The target was a Roadblock/LAMTOR2 domain-containing protein from Oceanospirillaceae.

Target sequence: MTIWHEMQEEGLILYGCFLQGGEIKESTFPSEYRKHLAVAKQSLVYIFKSAAKSAQGYDETHMEIGDNLFSGFQLDNNTILVFLSEHDANTLHIRQFIEDNKKRFMDLL

Starting minibinder: MSDLEIQKLVLKAIKGKLPGMKYRIILEKDSVTAFQEAYDENGNLIFRIRYFAKSVDALFEVLINQSKDPKYKKKLKKYKKKVEKEMEKVKKEN

Computed backbone of the complex, before any changes:
Amino acid sequence: MTIWHEMQEEGLILYGCFLQGGEIKESTFPSEYRKHLAVAKQSLVYIFKSAAKSAQGYDETHMEIGDNLFSGFQLDNNTILVFLSEHDANTLHIRQFIEDNKKRFMDLL
Amino acid sequence: MSDLEIQKLVLKAIKGKLPGMKYRIILEKDSVTAFQEAYDENGNLIFRIRYFAKSVDALFEVLINQSKDPKYKKKLKKYKKKVEKEMEKVKKEN
Repeated sequence: MTIWHEMQEEGLILYGCFLQGGEIKESTFPSEYRKHLAVAKQSLVYIFKSAAKSAQGYDETHMEIGDNLFSGFQLDNNTILVFLSEHDANTLHIRQFIEDNKKRFMDLL
Repeated sequence: MSDLEIQKLVLKAIKGKLPGMKYRIILEKDSVTAFQEAYDENGNLIFRIRYFAKSVDALFEVLINQSKDPKYKKKLKKYKKKVEKEMEKVKKEN
């Protein structure tokens, strides 16, 4: 059982991927989400680049669009973990899951 | 009471002039969340961005660095100083 499947079974996410160096990696997104993911990627990369200059303590951004929630979590200077979830997703549980499983996520890269 | 004044200053700082945009914050013990919400002409939410920061300082820094509008950036810097002064005042009173 993959870490993505584990999160899906717990109702935390629908899809996930990494942004590393601004490129999408290890994506589980179906092709119909390509445009939405591209917009989310552009926005998240921009926000986290702005944060990386001097904003220690900023590593989490969420974007609600329609019925969907795109979440970005900065794992390190070059890696952003991105999820698509339902608009009412429990972001506290997602954050806790990432904190408890950070090594597992990094091992996929 | 002092936390309320900090909340008011942060909200005043992040408020913009764009039509159809609304701004909210939630200030907690160890975090602050800023919301930027865009609504269409019928009042339906188009999108919401949640900036989750582990401190008020971190929130201001990301918003300042992100901003391409010099007037808004200057406002954020001005209010950051006001918020810092208010936070220092609360610290000394406690």

All structures and outcomes here were predicted rather than measured, and real binding may differ.

The first mutant, R48K with V62M, seemed to diminish predicted affinity sharply against the starting design, which served as the baseline. In that design, binder strand residue R48 paired its backbone with target E64 and formed a salt bridge to it, while V62, on the binder's second helix, rested against target S50, A51 and Y58. The mutant could not be placed reliably. Lysine kept the charge, so crowding by the longer methionine was a plausible but unproven cause.

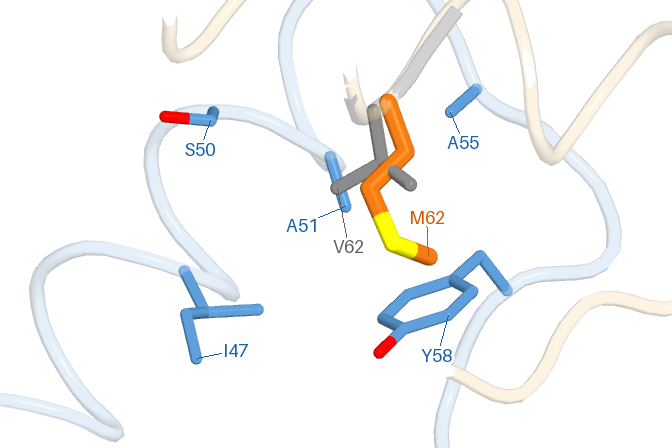
V62M overlaid on the baseline pose near target I47, S50, A51 and Y58, with the old side chain gray, the new one orange and target residues blue. These views use one predicted model apiece and draw its polar contacts as dashes; the discussion ignores those that don't recur across predictions.

R48F with Q66V appeared to impair modelled binding severely. Binder F48 kept the backbone hydrogen bond to target E64 but gave up the salt bridge. On the second helix, V66 retained glutamine's contacts with target Y46 and also reached target I47, while binder I49 settled against target T61 and M63. The added packing may have been too little to repay the lost charge pair.

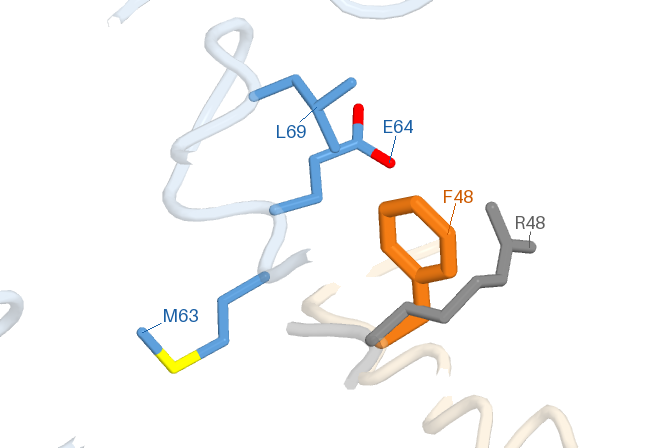
R48F beside target M63, E64 and L69.

Relative to the baseline, I49N with A58Q made the design a much poorer predicted binder. Binder strand residue I49 had only grazed target T61, H62 and M63, and A58 on the second helix had sat against target G57. No dependable complex emerged. Both mutations replaced nonpolar side chains with amides, which are costly to bury, but the contacts did not establish a cause.

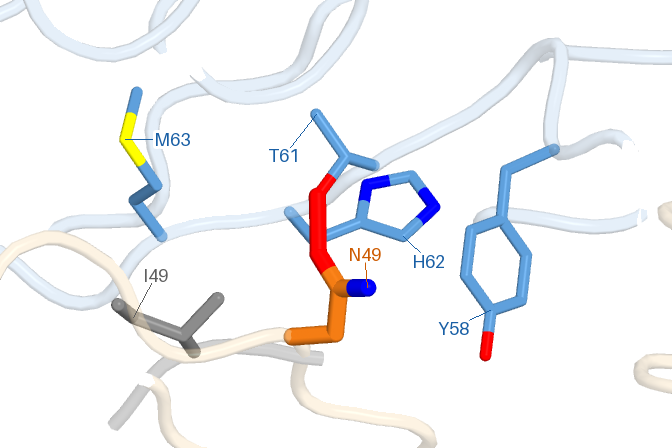
I49N with target Y58, T61, H62 and M63.

Binding was next computed for R48W with V62F, and the result was a large loss relative to the baseline. The binding geometry was uncertain. Tryptophan could not reproduce arginine's salt bridge to target E64, and phenylalanine may have been too bulky for valine's place beside target A51 and Y58.

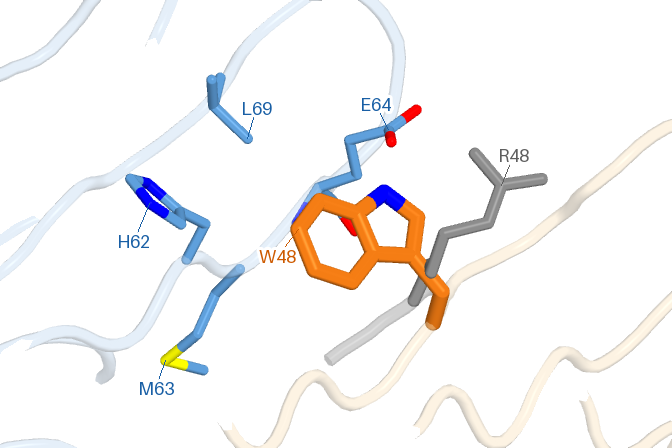
R48W superimposed on the baseline pose, near target H62, M63, E64 and L69.

The prediction for R48N with V62M was greatly impaired binding. This mutant also lacked a trustworthy placement. Asparagine was short and neutral where arginine had reached the carboxylate of target E64, and methionine again lengthened a compact side chain facing the target helix. Either change could have been responsible.

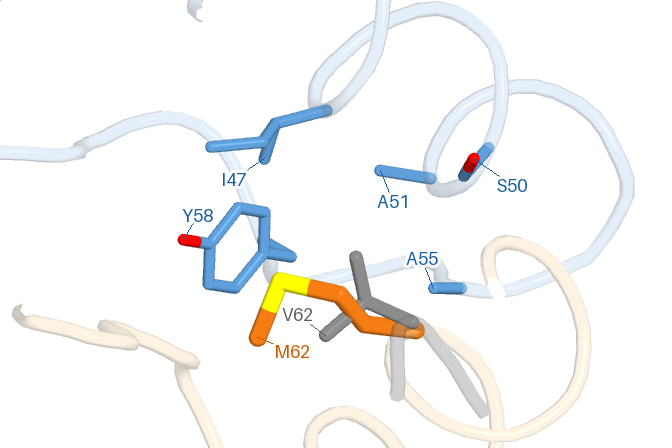
V62M set on the baseline pose among target I47, S50, A51, A55 and Y58.

In the mutant carrying F52K and V62M, the modelled interaction was much weakened. Binder F52 had paired its strand backbone with target E60 and packed against target E60 and R95. The new contacts could not be resolved, but lysine removed the aromatic surface and would have put a positive charge near that arginine. Its effect could not be separated from that of V62M.

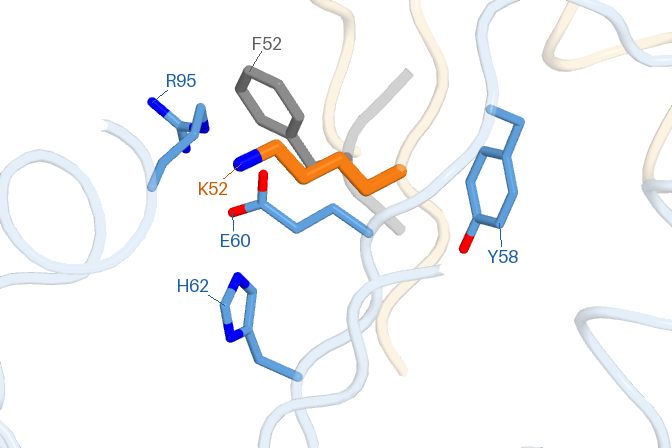
F52K overlaid on the baseline pose, with target Y58, E60, H62 and R95.

R48Y with A53R seemed to reduce predicted affinity steeply. Tyrosine offered no charge to target E64, and a long, charged arginine replaced the small strand alanine that had nestled against target Y58. Lost attraction and crowding were both reasonable inferences, though there was no reliable structure to check them against.

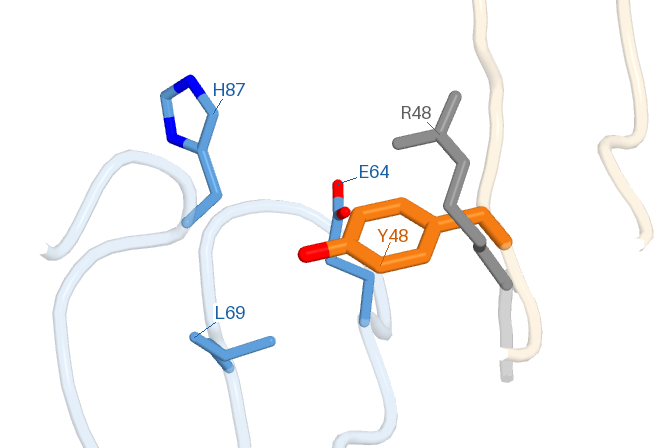
R48Y placed on the baseline pose near target E64, L69 and H87.

Y51F with K54T appeared to impair computed binding badly. Binder strand residue Y51 had leaned on target I47 and Y58. In the following loop, K54 had made a backbone hydrogen bond to target G57 and a salt bridge to target D59. The mutant, whose position was uncertain, kept the ring but lost the tyrosine hydroxyl and the lysine charge, either of which might have mattered.

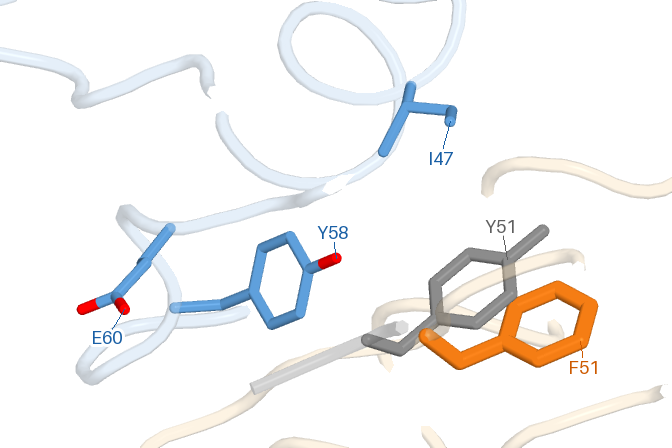
Y51F superimposed on the baseline pose beside target I47, Y58 and E60.

Compared with the baseline, F47V with I49R gave a far poorer binder in the prediction, with no convincing docked arrangement. Both strand residues had been marginal contacts, F47 brushing target E64 and I65, and I49 target T61 through M63. Such light contact did not explain the loss. Shrinking one hydrophobic residue and charging another may have disturbed the binder's own packing.

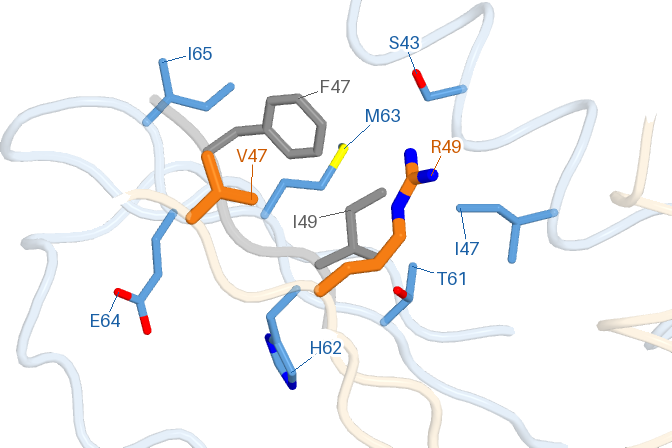
I49R and F47V with target S43, I47 and T61 through I65.

For I46W with Q66R, the computed result was a heavy loss of binding against the baseline. Binder strand residue I46 had only skimmed target E64, I65 and G66, whereas binder Q66 had packed against target Y46 and hydrogen bonded to it through the backbone. Both replacements were larger, but without a credible complex the reason remained open.

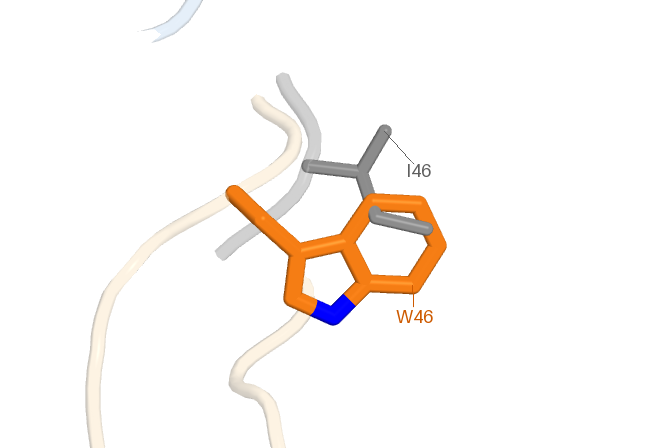
I46W overlaid on the baseline pose, with no target residue near enough to draw.

Modelling Q7L with R48K returned greatly improved binding. On the binder's first helix, Q7 had made no consistent contact, whereas L7 packed against target H36, V39, I65 and F70. Binder D3 also met target I65, and binder L4 met target K35 and H36. K48 kept all of arginine's interactions with target E64, although binder R50 lost its salt bridge there and binder Q66 lost its packing on target Y46.

Leucine probably anchored the first helix on a largely hydrophobic patch that suited glutamine poorly, though neither mutation was tested alone. Both were carried forward as the new baseline.

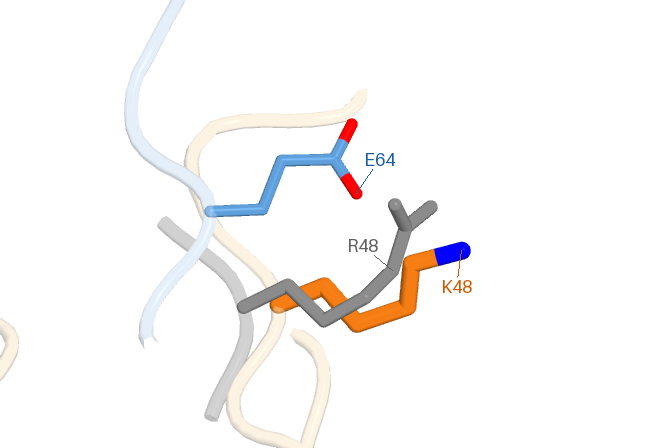
R48K next to target E64.

In the mutant with R50E and Q66A, the predicted interaction was strengthened. Binder E50 kept the strand pairing and packing with target H62 but dropped arginine's hydrogen bond to target T91. A66 preserved the backbone hydrogen bond to target Y46, which needed no long side chain. Elsewhere, binder L4, L7 and E61 gained packing on target V39, A40 and S54 respectively, while binder L11 left target V39. The benefit may have come from a small resettling of the helices. Both mutations joined the baseline.

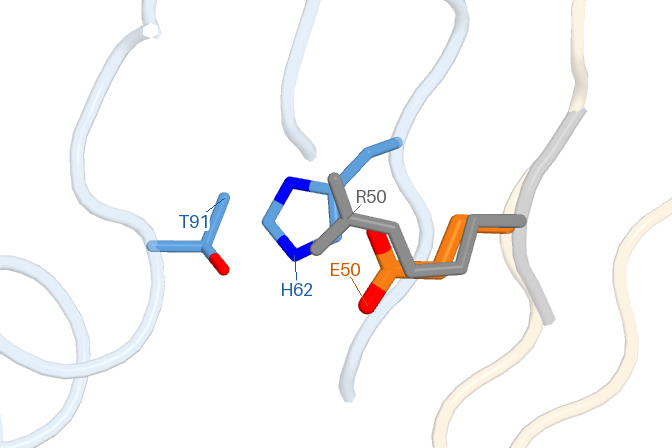
R50E with target H62 and T91.

K48N with E50T seemed to diminish expected affinity drastically. These binder residues had paired with target E64 and H62 along the strand edge, and the mutant had no well-defined binding mode. Asparagine removed the salt bridge, in keeping with the earlier losses whenever position 48 became neutral, although threonine could have contributed.

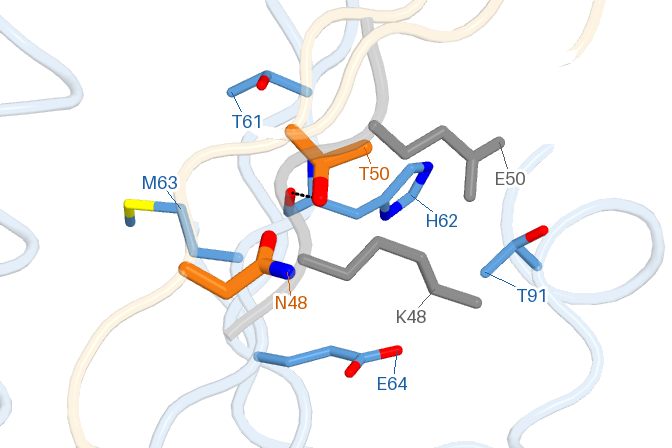
E50T and K48N alongside target T61 through E64 and T91.

Y51Q with A58R appeared to have essentially no effect on predicted binding. Binder Q51 traded ring packing on target Y58 for hydrogen bonds to target T61 and the backbone of target E60. Where alanine had touched target G57, R58 formed a salt bridge with target D59 and hydrogen bonds to target S54 and the backbones of target A51 and A55. Binder A53 lost its contact with target Y58, and binder K54 its backbone bond to target G57. The polar gains apparently just offset the losses, and neither mutation was kept.

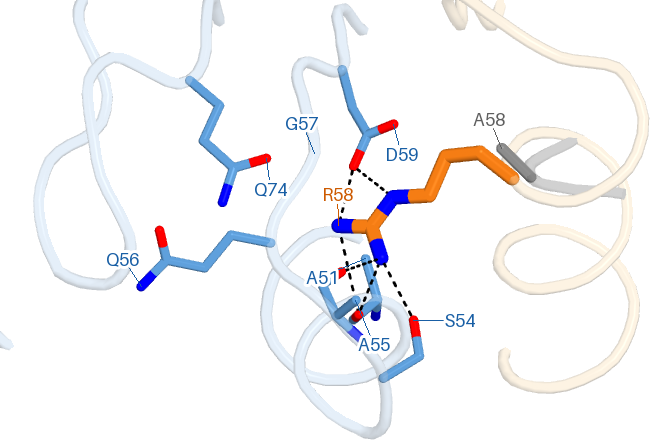
A58R among target A51, S54, A55, G57 and D59.

Relative to the baseline, I14L with F52D made a much poorer binder in the model, and its placement was unreliable. I14, on the binder's first helix, had fitted against target S43, Y46 and I47, and leucine changed that shape. Aspartate removed the ring at binder position 52 and would have brought a negative charge beside target E60, plausibly the more disruptive change.

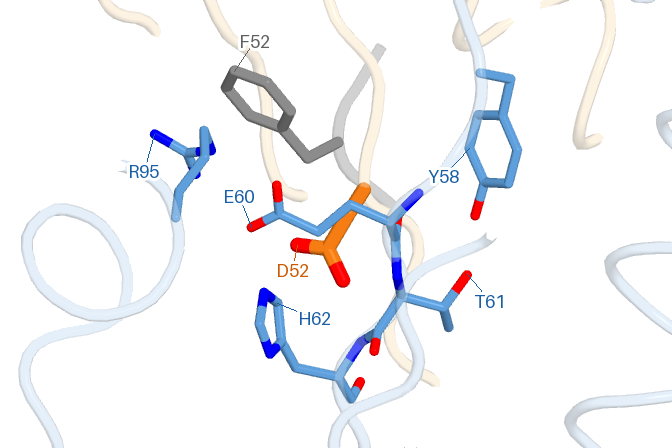
F52D set on the baseline pose near target Y58, E60, H62 and R95.

Binding was modelled for A53L with A58M, and it fell far below the baseline. The binder's alanines had sat against target Y58 and G57 respectively. L53 only brushed target D59, and M58 found no lasting partner. Binder E50, Y51 and F52 also lost their packing on target H62, Y58 and R95, suggesting that the added bulk pried this end of the strand away.

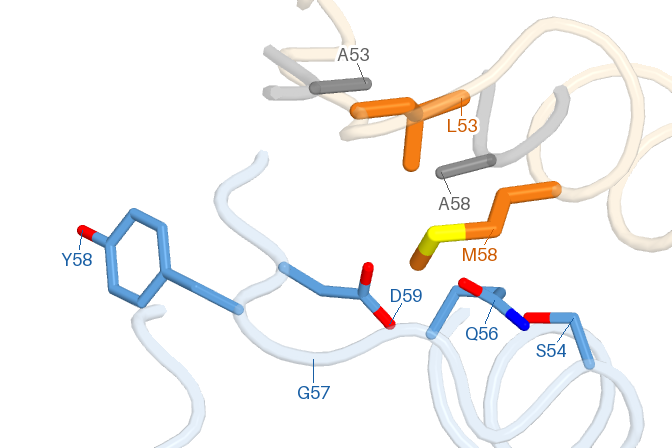
A58M and A53L with target S54, Q56, G57, Y58 and D59.

The prediction for F52R with V62M was strongly impaired binding. Binder R52 kept the backbone bond to target E60 but placed its positive charge close to target R95. M62 exchanged valine's contacts with target A51 and Y58 for target I47, F48 and D59, and binder L4, I14 and Y51 lost packing on target V39, Y46 and Y58. Repulsion and a distorted fit probably both played a part, and the baseline stood.

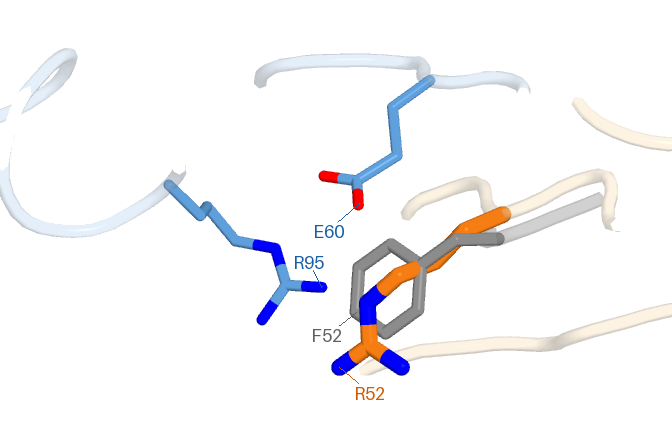
F52R beside target E60 and R95.

The best design overall carried Q7L, R48K, R50E and Q66A, and was predicted to bind far better than the start.

Final sequence: MSDLEILKLVLKAIKGKLPGMKYRIILEKDSVTAFQEAYDENGNLIFKIEYFAKSVDALFEVLINASKDPKYKKKLKKYKKKVEKEMEKVKKEN

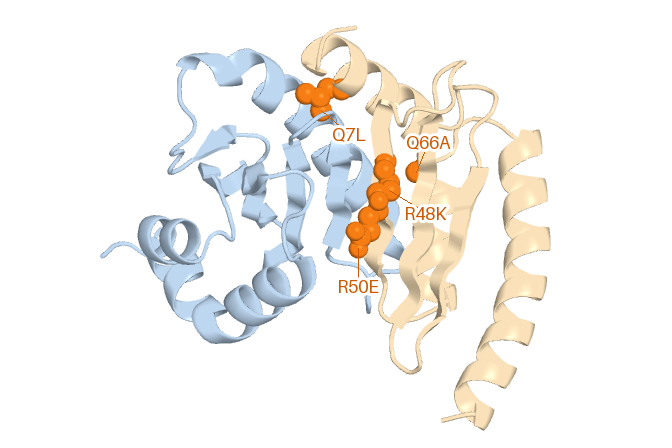
The whole final complex, with the target pale blue, the binder pale orange and the side chains changed by Q7L, R48K, R50E and Q66A as orange spheres.

The predictions favored a binder that paired its strand with the target's, using the backbones of positions 48, 50 and 52 against target E64, H62 and E60. They preferred a positive residue at 48 and phenylalanine at 52, while position 50 needed no positive charge. They also favored a hydrophobic face on the first helix, with L7 against target H36, V39, A40, I65 and F70, supported by binder L4, V10, L11 and I14. Compact side chains suited binder positions 53 and 62 near target Y58, and alanine sufficed at 66. Binder position 58 worked as alanine, or as arginine alongside Y51Q.

Since mutations always came in pairs, the changes to avoid remained inferences. On the binder, the predictions disfavored a neutral residue at 48, a polar or charged one at 49, either charge at 52, and added bulk at 53 or 62.